Side-chain recognition between a minibinder and a Clan AA aspartic protease

Target, a Clan AA aspartic protease from Flavobacteriales: MSPYNSKYLAKNYSSTSFVITPTKHLQLFAEINGVEGEFILDTGASSSCIDFKYADFFNLQVEESEIRAAGAGASNMLTKASEANELKIGNWEEKSMPLVLFDLNHINQALLDHDASIVHGIIGADVLIKSKAILDYHKKMLFLKNKKSIIL

Starting binder, 89 residues: GDDLFREFLQFLQSFENAAEQGDAGDEELREAEERFEDFLERYREEARESGGDDEDDDEEFFRMVRAYLRFMASFQANRFRLRRRARAQ

Here is the predicted structure of the unmutated complex.
């Protein structure tokens, strides 16, 4: 038996696989509010985000804020976010995950130009810290600590 | 290649410093978006002129796009948090 598998099982971790693309970025599957999507896994991103085009697809409850400063015109810089989302990665779950909505057109156009499928969002450090995640590049596995530990 | 990416990172750093001083708002954010589009256009033109299929060029392009997305998403998330606090009176 691999000592690494026993170690993570003893610490109540679940796991999921990721792929390393030819452009050296990481991608995996996850569910938001019960709907599966494909995501870039980016340890350098402090906040996870969803392409705003998929807000309805993931059943997000979108909150908009407008900047209405005196003397400023109407802003196209609307801040969009969603709270209380259910995020599932493998068997790991978070029922109250805030997500930022942003335009991912640039990354998705780049993926299409390189004959890759688009992504629905980016999973960043906010999720990885919350899940006490362990990223294993060798096994191409992401380990996430489950919230409940039941030891008999 | 590397010179353009370094120029872009220097731009993001200067914007981040201004934001930490409280000097960045919607106009600065719009300017950052415009400059990012300009960096992308210059990068695509350079890639076309050098053949366009180099795996190292593709990797650098994706790095630049991700750096922009990391910055913008973090900035917007912080602004959203602050605006919610202001409206929760």
């Amino acid at each position: 038996m691999s000592p690494y598998n026993s170690k993570y099982l003893a610490k109540n971790y679940s796991s999921t696989s990721f792929v390393i693309t030819p452009t050296k970025h990481l991608q995996l599957f996850a569910e938001i509010n019960g709907v599966e999507g494909e995501f870039i896994l980016d340890t350098g991103a402090s906040s996870s985000c969803i392409d705003f085009k998929y807000a309805d697809f993931f059943n997000l409850q979108v909150e908009e804020s407008e900047i209405r400063a005196a003397g400023a015109g109407a802003s196209n810089m609307l801040t969009k976010a969603s709270e209380a989302n259910e995020l599932k990665i493998g068997n790991w779950e978070e029922k109250s995950m805030p997500l930022v909505l942003f335009d991912l057109n640039h990354i998705n156009q780049a993926l299409l130009d390189h004959d890759a499928s688009i992504v629905h969002g980016i999973i960043g450090a906010d999720v990885l810290i919350k899940s006490k995640a362990i990223l294993d590049y060798h096994k191409k596995m992401l380990f996430l600590k489950n919230k409940k530990s039941i030891i008999l | 290649g590397d010179d353009l990416f370094r120029e872009f990172l220097q731009f993001l750093q200067s914007f981040e410093n201004a934001a930490e001083q409280g000097d960045a708002g919607d106009e600065e954010l719009r300017e950052a978006e415009e400059r990012f589009e300009d960096f992308l256009e210059r990068y695509r033109e350079e890639a076309r002129e050098s053949g366009g299929d180099d795996e190292d060029d593709d990797e650098e392009f994706f790095r630049m796009v991700r750096a922009y997305l990391r910055f913008m998403a973090s900035f917007q998330a912080n602004r959203f948090r602050l605006r919610r606090r202001a409206r929760a009176q």

The binder meets the site with its second and third helices. The target offers a helix bearing H106, I107, A110, L111 and H114, a hydrophobic patch around C49, V100 and F102, and a loop containing D42, G44 and A45. Further along lie I67, M77 and T79, and the acidic E63 and E83. All structures and binding changes described here are computed by a model, not measured. Mutations always refer to the binder, and each variant is compared with the working design, the best up to that point.

1. F62L shortens an aromatic side chain that rests against target T23, H25, I107, A110, L111 and H114. If it is applied, binding is predicted to go down. The model finds no reliable placement for the variant. Leucine probably spans this broad surface less well than a ring, and the starting binder remains the working design.

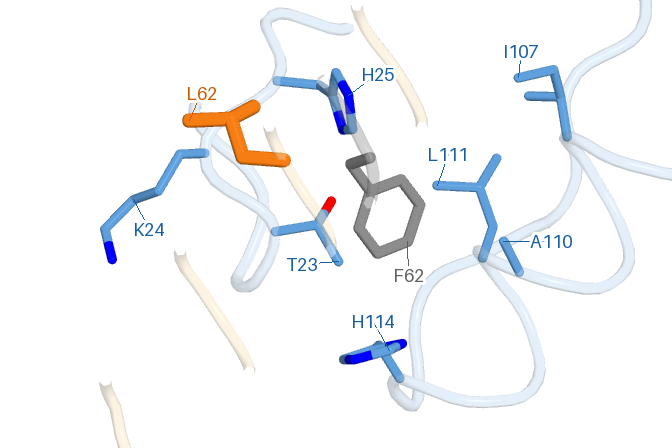
F62L among target T23, H25, I107, A110, L111 and H114, with the old side chain gray, the new one orange and target residues blue. These views use one predicted model apiece and draw its polar contacts as dashes; some don't hold up in repeat predictions, and the text doesn't count them.

2. R30V/E33H/A73L replaces an arginine with no lasting target contact, a glutamate against target M77 and an alanine against target C49. The computed verdict is a probably neutral change. V30 reaches target I67, H33 lies against L78, and L73 stays on C49. Gains and losses could be cancelling, and the set is not kept.

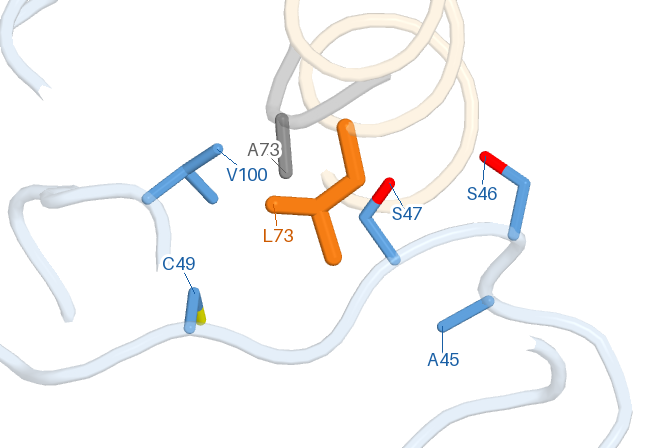
A73L beside target A45, S46, S47, C49 and V100.

3. R6Q removes a charge from the first helix, at a position with no regular target partner. Modeling suggests that the binder retains its affinity. Q6 likewise stays clear of the target, which probably explains the indifference, although binder R84 settles against target E83. The working design keeps R6.

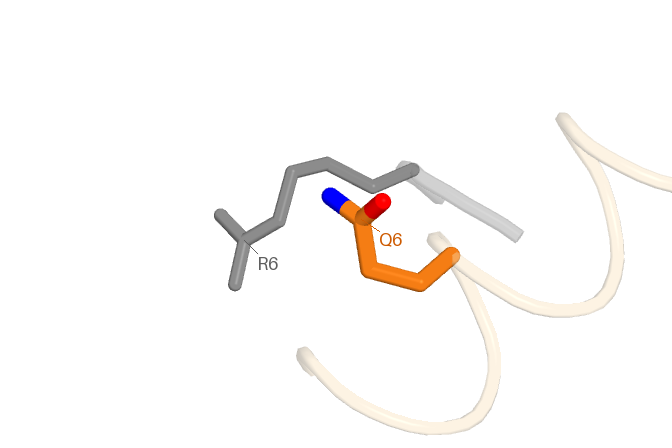
R6Q, with no target residue near enough to be drawn.

4. R66F puts a ring in place of an arginine that only grazes target H25, D42 and I107. For this variant, predicted binding deteriorates. No dependable pose emerges, so contacts cannot explain the result. The ring may be hard to accommodate among its present neighbors, and R66 stays.

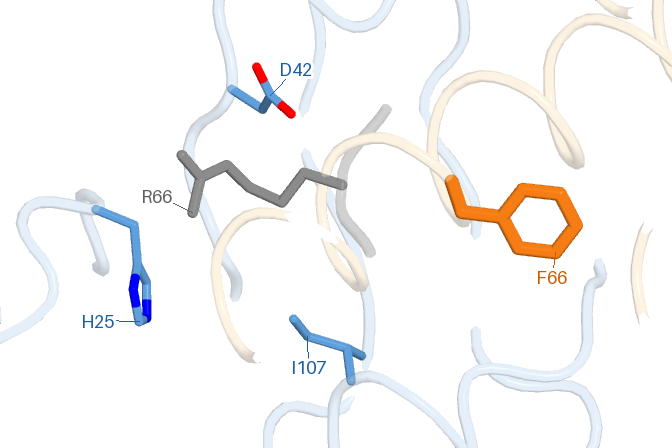
R66F overlaid on the working design's pose, near target H25, D42 and I107.

5. R70S truncates an arginine that lies along target D42, G44 and A45 and forms a salt bridge with D42. As a variant of the working design, it is expected to be a weaker binder. Its position on the target is uncertain. Serine has neither the charge nor the reach to replace the salt bridge, a likely cause of the decline, and it is discarded.

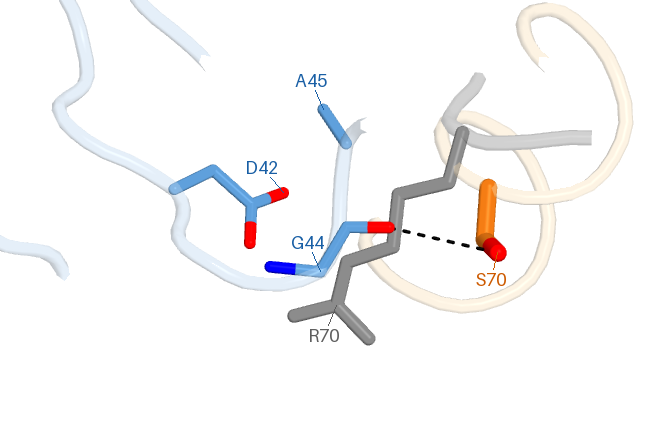
R70S facing target D42, G44 and A45.

6. E55D/R70T/R83S alters the same arginine, along with E55, which brushes target K24, and R83, which brushes target S65 and E66. Against the target, it makes for a worse binder in the model, again without a trustworthy pose. The mutations cannot be separated, but the result agrees with R70S in suggesting that target D42 needs a long, positive partner. None is retained.

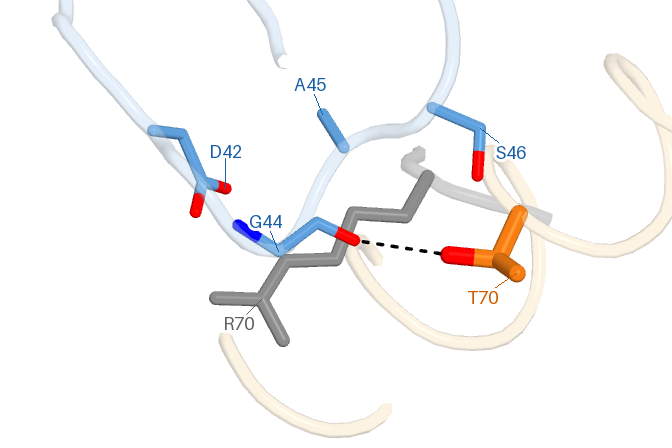
R70T near target D42, G44, A45 and S46.

7. L29F/F61Y/Q76I changes a leucine with no persistent contact, a phenylalanine against target A110, and a glutamine that skims target M77, L78, T79 and F102. If these mutations are applied, predicted binding goes up sharply. F29 covers target I67, M77 and T79, I76 fits against T79, V100 and F102, and Y61 remains on A110. Binder R30 also reaches target M77, and binder R79 hydrogen-bonds to target S65. Burial of more nonpolar surface is a plausible reason, though no single mutation can be credited. This becomes the working design.

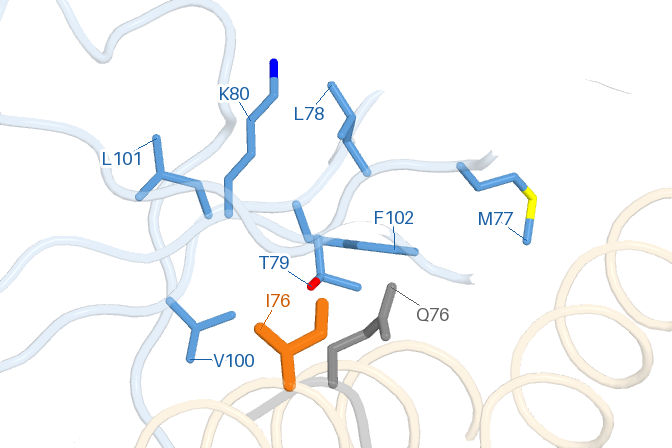
Q76I with target M77, L78, T79, K80, V100, L101 and F102.

8. A73L, now alone, enlarges an alanine in light contact with target S47, C49 and V100. The computed verdict is a probably worse binder. L73 touches target C49, V100 and F102, but binder L69 leaves target I122, and binder R79 loses contacts with target S65 and the E66 backbone. Leucine was tolerated in variant 2, with different neighbors; here its bulk may shift the helix. A73 stays.

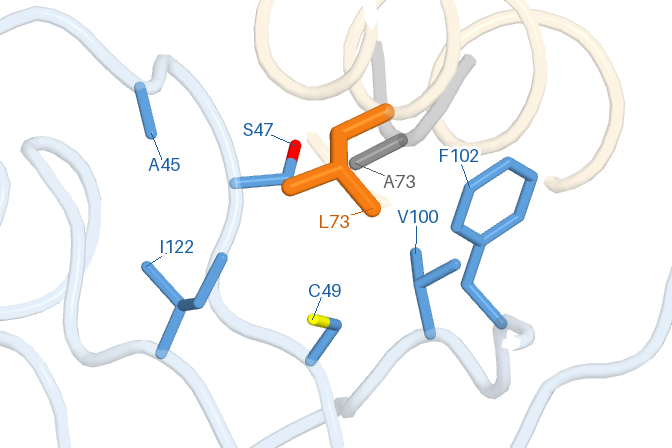
A73L among target A45, S47, C49, V100, F102 and I122.

9. V65T/R66V/R84H replaces a valine against target H106 and I107, the arginine grazing target H25, D42 and I107, and an arginine salt-bridged to target E83. Modeling suggests that the binder loses a great deal of affinity. T65 keeps the same partners, V66 only skims D42 and I107, and H84 loses the salt bridge. Peripheral contacts appear, while binder F62 leaves target A110 and binder R79 loses its hydrogen bond to target S65. A hydroxyl against nonpolar surface and the missing charge pair may both contribute. The set is dropped.

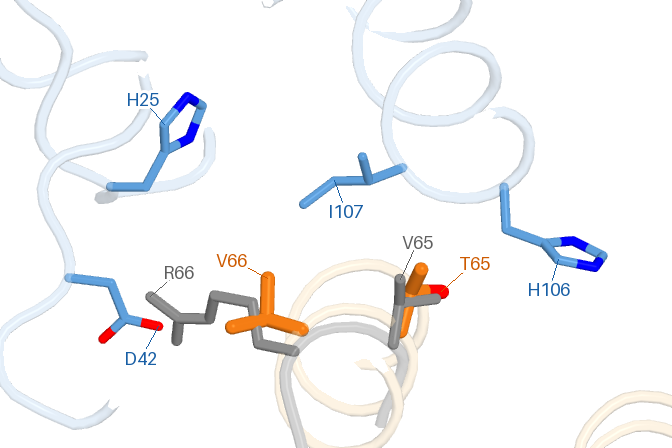
V65T and R66V near target H25, D42, H106 and I107.

10. E33H/R66F/L69V changes the glutamate on target M77, the loosely engaged R66, and a leucine against target F102, L104, I107 and I122. For this variant, predicted binding improves. H33 stays on target M77, F66 nestles against H25, I40 and I107, and V69 keeps F102, L104 and I107. Binder F62 gives up target I107. R66F alone was unfavorable in variant 4, so context matters: the smaller V69, about a helical turn away, may make room for the ring, although the other intervening mutations could also be responsible. All three are carried forward.

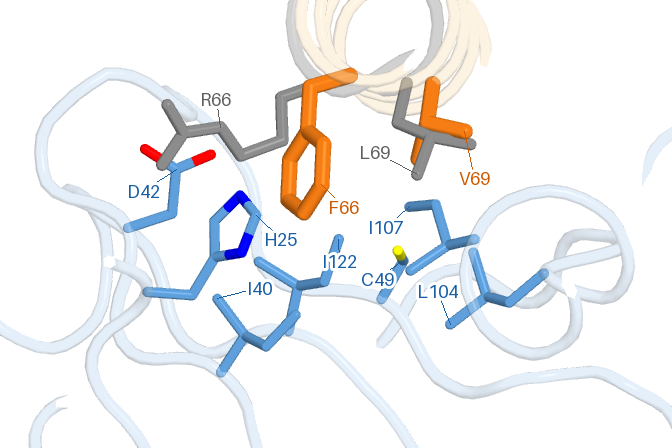
L69V and R66F among target H25, I40, D42, C49, L104, I107 and I122.

11. F62R/A73S/R83Q replaces the ring on target T23, H25, A110, L111 and H114, the alanine on target C49, and an arginine that touches target S65 and hydrogen-bonds to the E64 backbone. As a variant of the working design, it is predicted to bind about equally well. R62 lies along target T23 and A110 and hydrogen-bonds to H114, S73 makes only faint contacts, and Q83 hydrogen-bonds to S65. Arginine's length and polar tip may compensate for the lost ring in a way that leucine could not. The working design is unchanged.

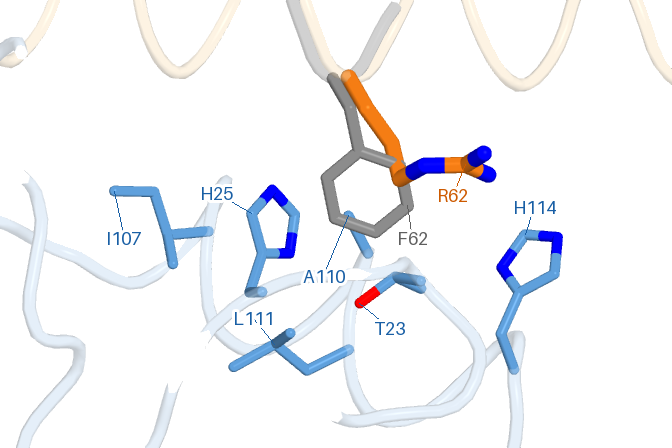
F62R with target T23, H25, I107, A110, L111 and H114.

12. R87L removes an arginine that forms salt bridges with target E63 and E83. Against the target, it makes for an essentially unchanged binder in the model. L87 has no lasting contact. These salt bridges near the binder's end are probably exposed to water and worth little, but with nothing gained, R87 stays.

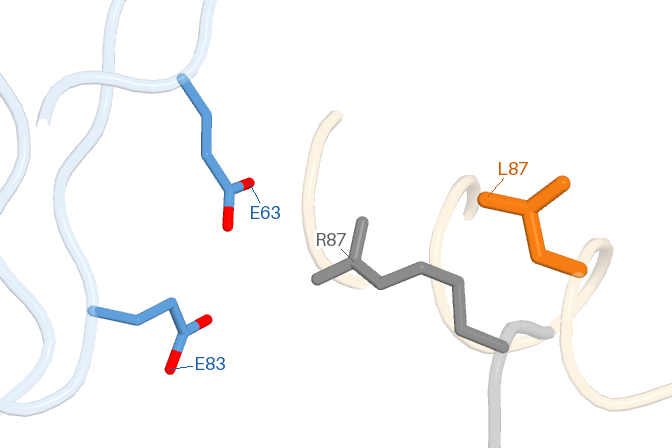
R87L near target E63 and E83.

13. D26I/F29P/R30Y remodels the second helix. D26 touches target I67, F29 covers I67, M77 and T79, and R30 touches I67, A69 and A70; both D26 and R30 hydrogen-bond to the target R68 backbone. If these mutations are applied, binding is predicted to stay flat. I26 keeps target I67 and P29 keeps only M77, while Y30 lies along R68, A69, N76 and M77 and hydrogen-bonds to the backbone of I67, A69, S75 and M77. The tyrosine may offset what the other positions surrender. The set is not adopted.

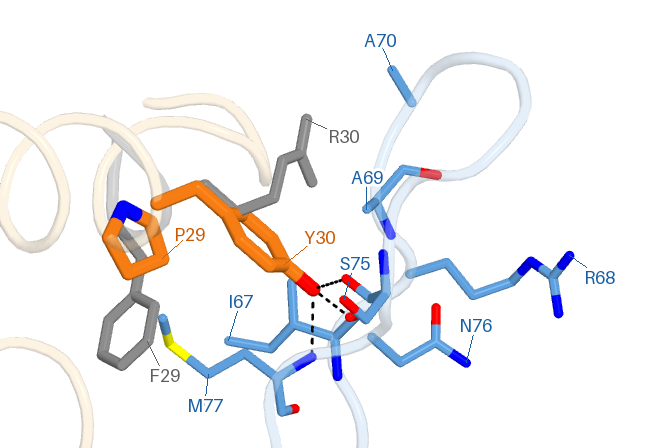
R30Y and F29P beside target I67, R68, A69, A70, S75, N76 and M77.

14. V65A trims the valine against target H106 and I107. The computed verdict is a probably better binder. A65 only brushes those residues, but binder E37 now rests against target H106, binder Y61 hydrogen-bonds to it, and binder F66 reaches target I122. Some contacts lapse, including binder F36 with target H106 and binder I76 with target F102. A smaller side chain plausibly lets its neighbors seat better, which threonine, similar in size to valine, would not have done. The mutation joins the working design.

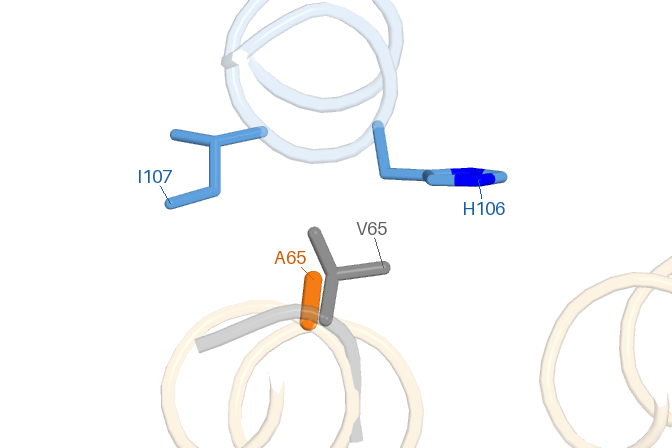
V65A opposite target H106 and I107.

15. Q10A/R30V/A73L changes a first-helix glutamine with no regular partner, the arginine against target I67, A70 and M77, and the alanine on target C49. Modeling suggests that the binder loses affinity. A10 remains out of contact, V30 touches target I67 and A69, and L73 presses against S47, C49, V100 and F102. Despite some new contacts elsewhere, binder F66 leaves target I122 and binder R79 leaves target T79. The echo of variant 8 points to crowding at position 73, though R30V may contribute. The set is rejected.

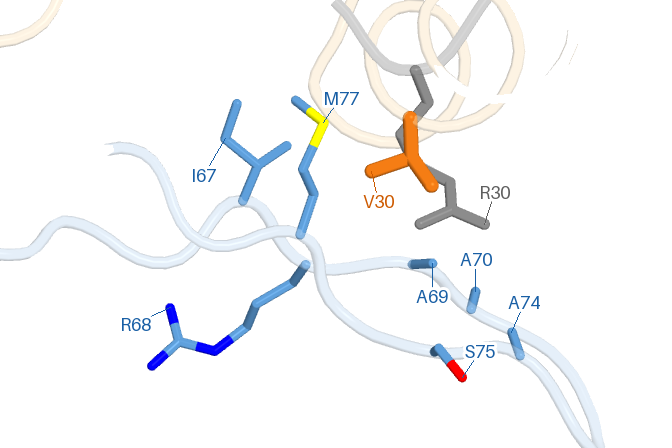
R30V near target I67, R68, A69, A70, A74, S75 and M77.

The best design overall is variant 14, which carries L29F/E33H/F61Y/V65A/R66F/L69V/Q76I. It is predicted to bind far better than the starting binder, with a confidently modeled interface.

Final binder: GDDLFREFLQFLQSFENAAEQGDAGDEEFREAHERFEDFLERYREEARESGGDDEDDDEEYFRMAFAYVRFMASFIANRFRLRRRARAQ

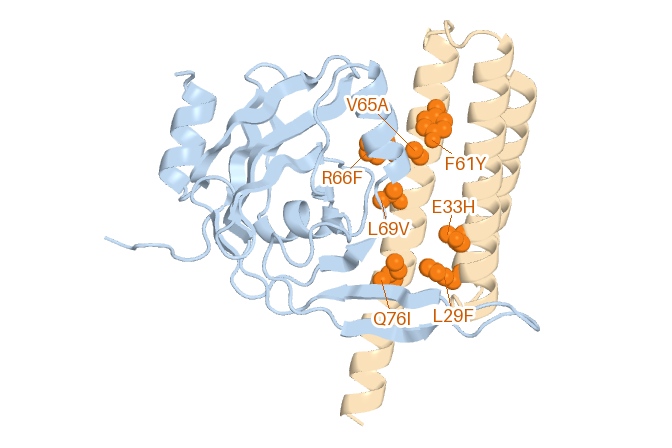
The final complex, with the target pale blue, the binder pale orange and side chains that differ from the start as orange spheres.

The predictions favor a largely hydrophobic third helix with a charged anchor, R70, paired with target D42. They favor a long or broad side chain at binder position 62, over target T23 and A110, and a ring at 66, against target H25, I40, I107 and I122, when accompanied by V69. Binder Y61 and E37 supply hydrogen bonds to target H106. Binder F29 and I76, introduced together with Y61, add nonpolar cover over target I67, M77, T79 and V100.

The predictions also favor small residues at binder position 65, facing target H106 and I107, and at 73, facing target C49. They argue against leucine at 62, leucine at 73 in the improved interface, a short neutral residue at 70, and adding the ring at 66 to the otherwise unchanged starting binder. Binder R6 and R87 appear to matter little. A side chain that touches more of this target does not necessarily help, because it can displace the contacts of its neighbors.